Interviewer: Which surface of the target does this antibody Fv cover?

Designer: It covers a largely hydrophobic patch of strands and loops on the sulfur carrier protein from Tatumella, with acidic residues at the edge. All structures and binding outcomes here are predictions, unsupported by experiment.

Interviewer: The target sequence is: MQIKVNDNVISVESSCPVNRLLHTLSVAVQGTALAVNERIIPASEWAGYRLQENDDVVIFQVIAGG

The starting design, numbered sequentially along each chain, is: VH: EVQLVQSGAEVKKPGESLKISCKGSGYDMNLYFTGWVRQMPGKGLEWMGIILIEDPLIRYSPSFQGQVTISADKSITTAYLQWSSLKASDTAMYYCARTKVRHGEGVFELWGQGTLVTVSS VL: DIVMTQTPLSSPVTLGQPASISCRSSQSLVSDHGITFLSWLQQRPGQPPRLLIYEASTRASGVPDRFSGSGAGTDFTLKISRVEAEDVGVYYCMQSFSKTPTFGGGTKVEIK

What does VH T99V/V101I do in CDR-H3?

Designer: It is predicted to be harmless but no better, so the parent sequence, the best design so far, stays. Neither residue at VH 99 keeps a target contact. VH Val101 lies against target Glu38, Arg39 and Ile40, whereas isoleucine meets Val58. The pose shifts, and new contacts, including a backbone hydrogen bond from VH Leu31 to target Ile40, may offset the lost salt bridges of VH Arg102.

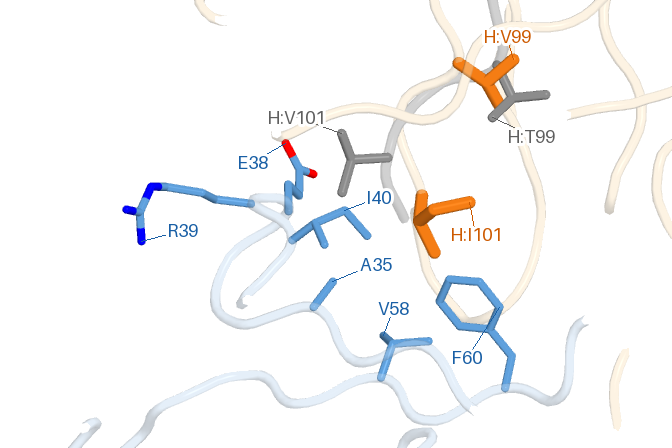
VH T99V/V101I, with old side chains gray, new ones orange, and target residues including Glu38, Ile40 and Val58 blue. The close-ups each come from a single predicted structure, whose polar contacts are dashed; the text counts only contacts that most of the models share.

Interviewer: What about VH R59Y in CDR-H2?

Designer: It is predicted to impair binding severely. Arginine runs along target Val62, Ile63 and Ala64, while the tyrosine candidate has no reliable modelled placement. A rigid ring may follow this stretch poorly.

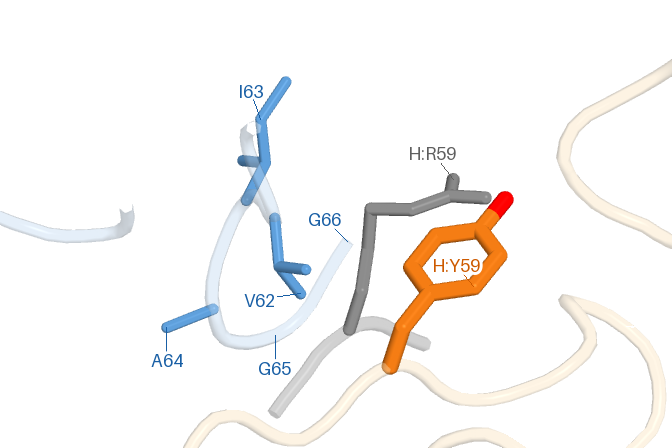
VH R59Y with target Val62, Ile63 and Ala64.

Interviewer: And VH F33I/R59M, which also involves CDR-H1?

Designer: The pair is predicted to be harmful. VH Phe33 covers target Ala33, Phe60 and Val62, but isoleucine reaches only Phe60. Methionine keeps just Val62 of the arginine's partners. Thinner packing at either position could be responsible.

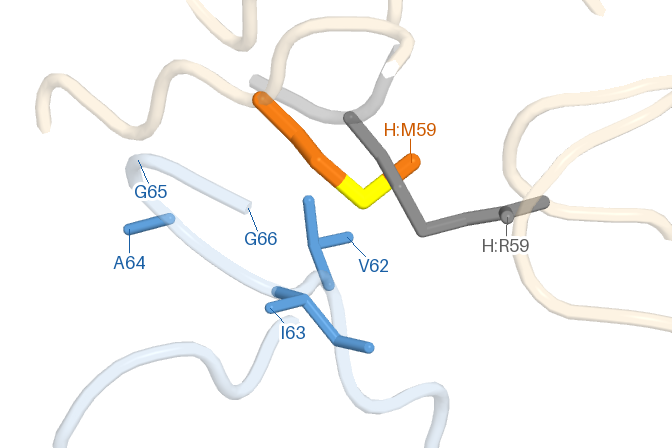
VH R59M with target Val62, Ile63 and Ala64.

Interviewer: How does VH D55E/G104T fare?

Designer: It is predicted to be very harmful. VH Asp55 grazes target Thr32 and Ala43, and VH Gly104 grazes Phe60. Larger side chains might crowd these spots, but the new complex is too uncertain to tell.

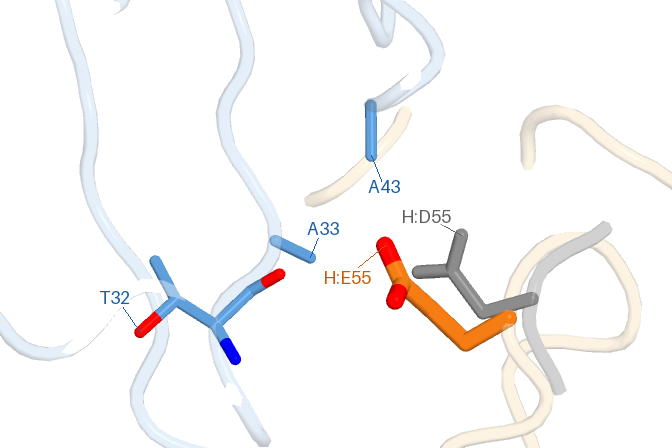
VH D55E laid onto the parent's pose, with target Thr32, Ala33 and Ala43.

Interviewer: What happens with VH R102Y in CDR-H3?

Designer: This mutation is predicted to impair binding greatly. Arginine forms salt bridges with target Asp7 and Asp56, despite nearby Lys4, and rests against Val58. Neutral tyrosine cannot replace that charge pairing, which may be why no dependable pose emerges.

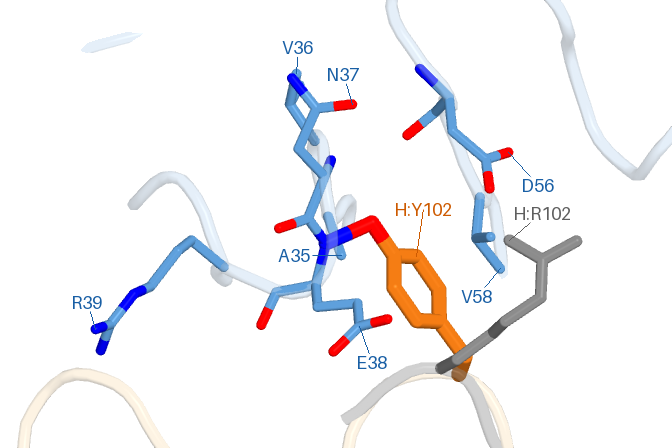
VH R102Y with target Glu38, Asp56 and Val58.

Interviewer: And VH I50A/H103L?

Designer: That candidate is predicted to be very harmful, and its placement is unresolved. VH Ile50 only brushes target Val62, as VH His103 does Phe60, so the contacts do not explain so large a loss.

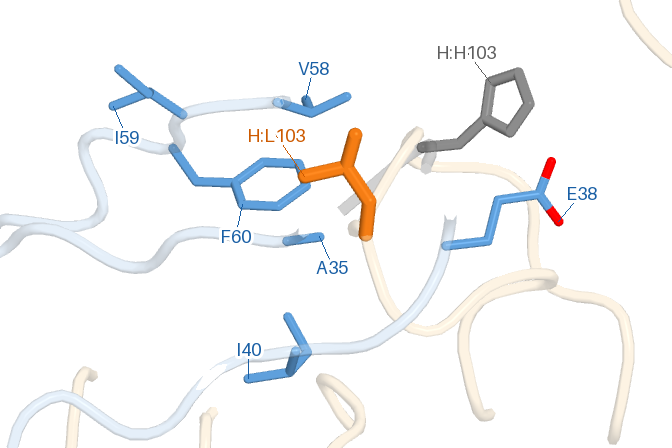
VH H103L laid onto the parent's pose, with target Ile40, Val58 and Phe60.

Interviewer: What of VH I50G/R102H?

Designer: Together they are predicted to impair binding sharply, leaving no trustworthy pose. Glycine removes the side chain near target Val62, and mostly neutral histidine is a poor partner for Asp7 and Asp56. Either could contribute.

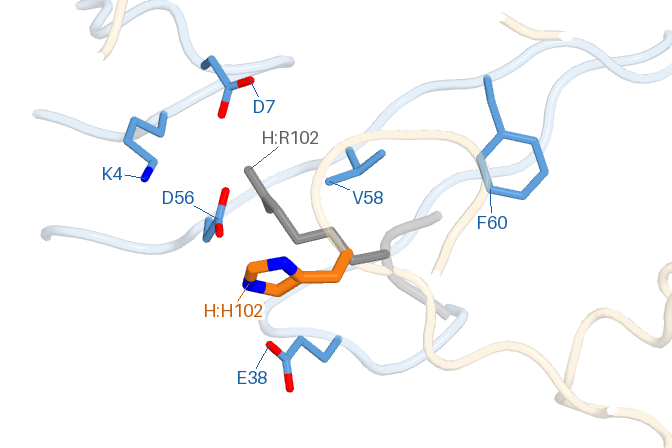
VH R102H with target Lys4, Asp7 and Asp56.

Interviewer: What does VH E105D do in CDR-H3?

Designer: It is predicted to be harmful. Glutamate only skims target Gln61 and Val62. Aspartate holds the same charge closer to the backbone, but with its pose uncertain, the contacts offer no explanation.

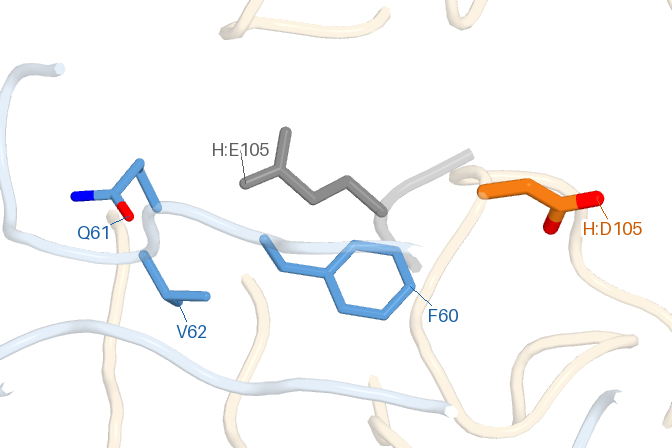
VH E105D laid onto the parent's pose, with target Phe60, Gln61 and Val62.

Interviewer: And VH L57I in CDR-H2?

Designer: The swap is predicted to be harmless, without a gain, so the starting design remains the parent sequence. Isoleucine keeps leucine's contacts with target Gly31, Ala33 and Val62 and adds Thr32. This patch seems to accept either aliphatic shape.

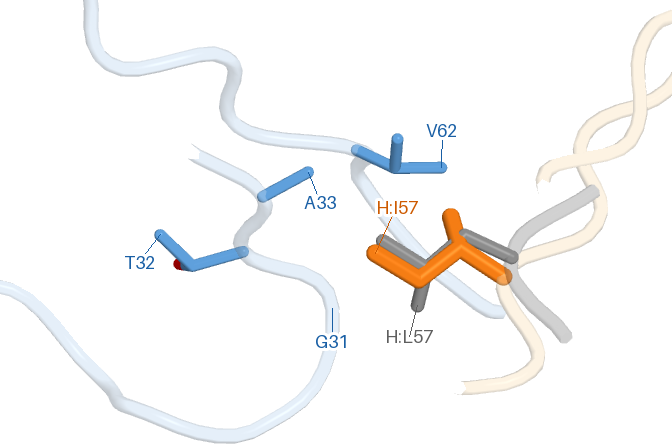
VH L57I with target Gly31, Thr32, Ala33 and Val62.

Interviewer: How about VH G104A/VL A56D?

Designer: This candidate is predicted to improve binding and becomes the parent sequence. Alanine sets a methyl group against target Phe60, which glycine scarcely reaches. Target Ile40 also trades VH Leu31 and Val101 for VH Phe33. VL 56, in CDR-L2, has no lasting target contact before or after. The methyl is a plausible cause, but neither mutation appears alone.

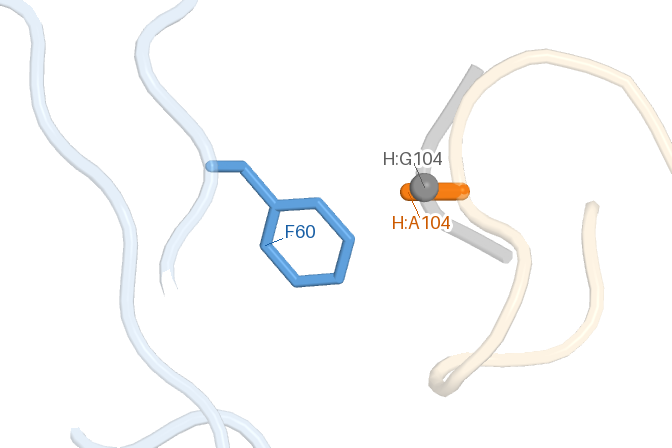
VH G104A with target Phe60.

Interviewer: What follows from VH E105Y?

Designer: It is predicted to be helpful and is carried forward. Glutamate, in this parent, hardly meets target Phe60, whereas tyrosine hydrogen-bonds to the Gln61 backbone. VH Arg59 and VL Lys99 also gain bonds to the backbone of target Val62 and Gln61, respectively. Tyrosine's reach and hydroxyl may help settle this edge.

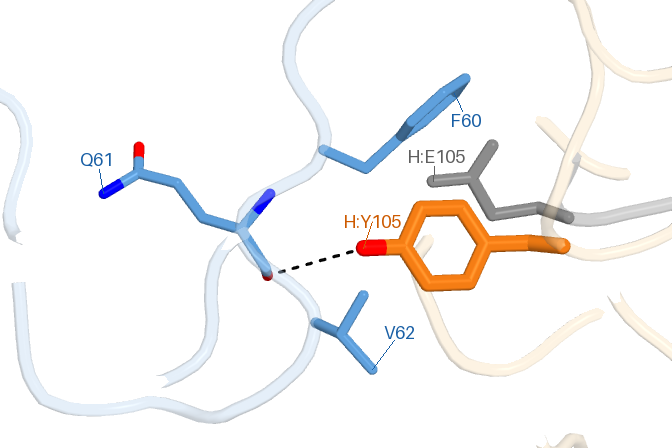
VH E105Y with target Phe60, Gln61 and Val62.

Interviewer: And VH R102H by itself?

Designer: It is predicted to impair binding. Histidine contacts target Asn37, Glu38, Asp56 and Val58 and bonds to the Glu38 backbone. That apparently fails to repay the lost salt bridges to Asp7 and Asp56, and VH Arg59 loses its backbone bond too.

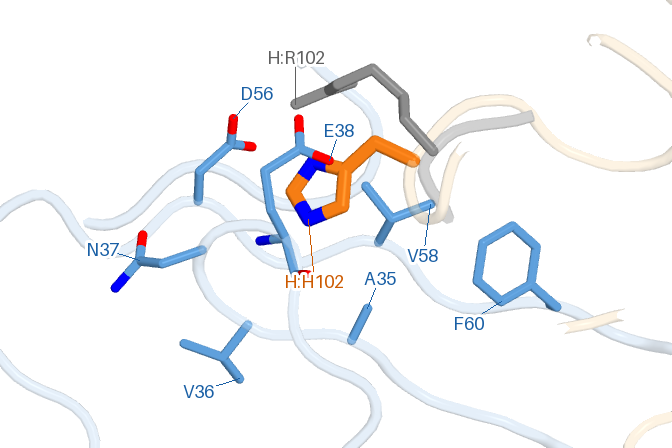
VH R102H with target Asn37, Glu38, Asp56 and Val58.

Interviewer: What about VH L31Y/R59K?

Designer: The combination is predicted to be harmful. Tyrosine in CDR-H1 rests on target Pro42 just as leucine does. Lysine loses arginine's bond to the Val62 backbone and only brushes Val62 and Ile63. Positive charge alone may be insufficient, though tyrosine could share the blame.

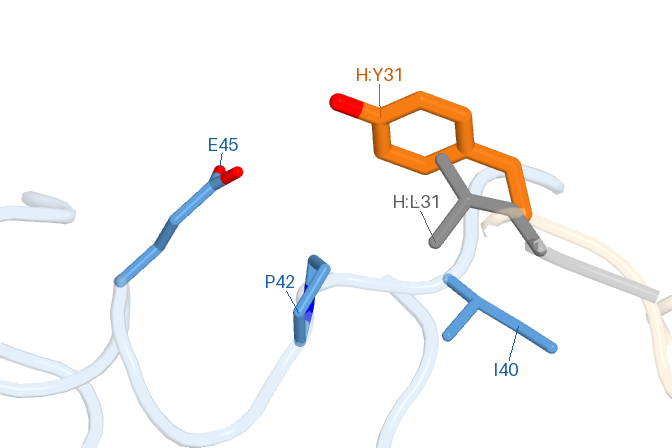
VH L31Y with target Ile40, Pro42 and Glu45.

Interviewer: How does VH P56N in CDR-H2 fare?

Designer: It is predicted to improve binding and joins the parent sequence. Neither residue holds a target contact, but neighbouring VH Asp55 now lies against target Ala43 and bonds to its backbone. VL His33 also gains a bond to the target Asp7 backbone. Removing proline's constraint may let CDR-H2 fit more closely.

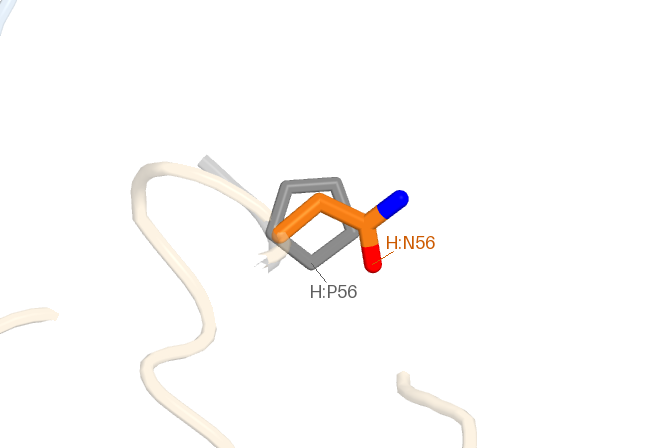
VH P56N, with no target residue near enough to draw.

Interviewer: What does VH R102P do?

Designer: Proline here is predicted to impair binding severely. It touches target Val58 but gives up arginine's salt bridges to Asp7 and Asp56. VH Leu57 also leaves target Thr32, and VH Arg59 loses its bond to the target Val62 backbone. The missing charge probably matters, as with tyrosine and histidine, and proline may also distort CDR-H3.

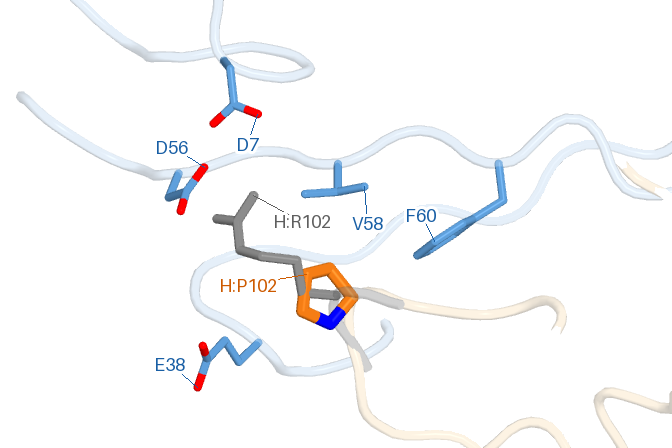
VH R102P with target Asp7, Asp56 and Val58.

Interviewer: And VH L31W/Y105N?

Designer: These are predicted to be very harmful together. Tryptophan touches target Ile40 and Pro42, as leucine does in this parent. Asparagine, perhaps too short, loses tyrosine's bond to the Gln61 backbone. VL Lys99 loses its bond there too, although VH Arg59 gains one. The weakened edge is a possible cause, but tryptophan's bulk may also matter.

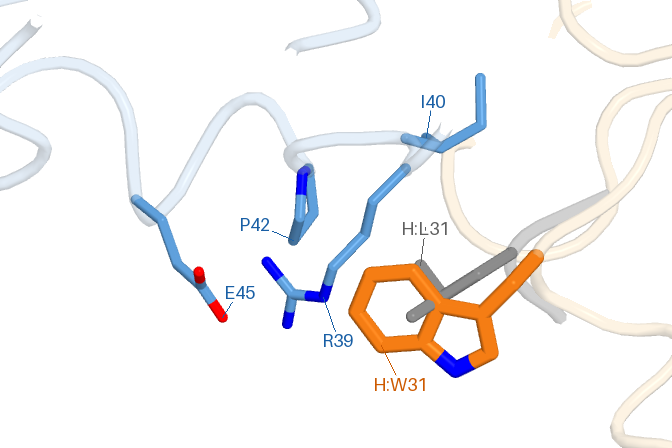
VH L31W with target Arg39, Ile40 and Pro42.

Interviewer: What about VH L31H/F33V in CDR-H1?

Designer: The pair is predicted to impair binding, so the parent sequence stays. Histidine keeps target Pro42 but loses Ile40. Valine meets only target Phe60, where phenylalanine covers Ala33, Ile40 and Val62. VH Tyr105 gains packing against target Phe60 and Gln61, apparently too little to offset the uncovering of Ile40. The two mutations' effects cannot be separated.

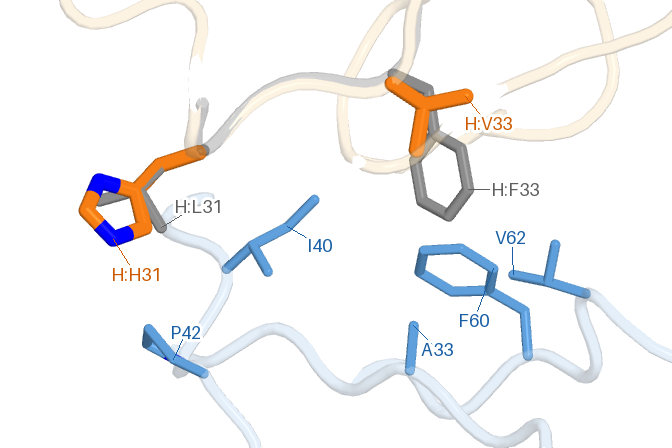
VH L31H/F33V with target Ala33, Ile40, Pro42, Phe60 and Val62.

Interviewer: Which design is best overall?

Designer: The one carrying VH P56N/G104A/E105Y and VL A56D. It is predicted to improve binding greatly over the start, and its interface is modelled with confidence.

Its sequence is: VH: EVQLVQSGAEVKKPGESLKISCKGSGYDMNLYFTGWVRQMPGKGLEWMGIILIEDNLIRYSPSFQGQVTISADKSITTAYLQWSSLKASDTAMYYCARTKVRHAYGVFELWGQGTLVTVSS VL: DIVMTQTPLSSPVTLGQPASISCRSSQSLVSDHGITFLSWLQQRPGQPPRLLIYEDSTRASGVPDRFSGSGAGTDFTLKISRVEAEDVGVYYCMQSFSKTPTFGGGTKVEIK

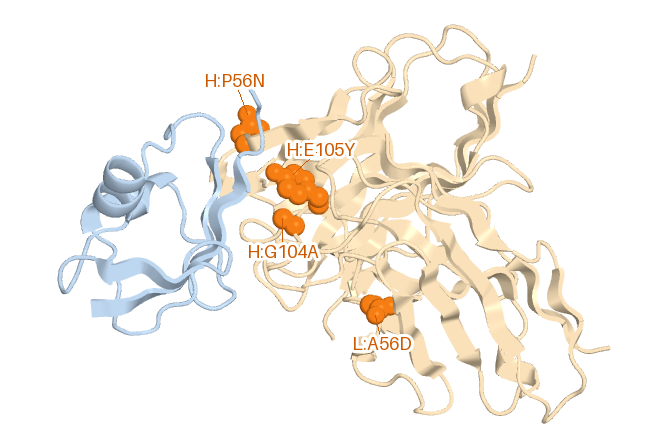
The whole final complex, with the target pale blue, the binder pale orange and the side chains that differ from the start as orange spheres.

Interviewer: What does this target want from a binder?

Designer: The predictions favor a hydrophobic centre: VH Phe33 over target Ala33, Ile40 and Val62, with aliphatic residues at VH 31, 52 and 101 around Ile40. Leucine or isoleucine suits VH 57, and a small alanine at VH 104 fits against target Phe60.

Around that centre, they favor arginine at VH 102 for target Asp7 and Asp56, and long hydrogen-bonding side chains, VH Arg59, VH Tyr105 and VL Lys99, for the backbone of target Gln61 and Val62. Asparagine is preferred to proline at VH 56, perhaps because it lets VH Asp55 reach target Ala43.

They disfavor replacing either arginine or placing a short polar residue at VH 105. Shrinking VH Phe33 or Ile50 and putting an aromatic ring at VH 31 also look unfavorable, though that evidence comes only from paired mutations.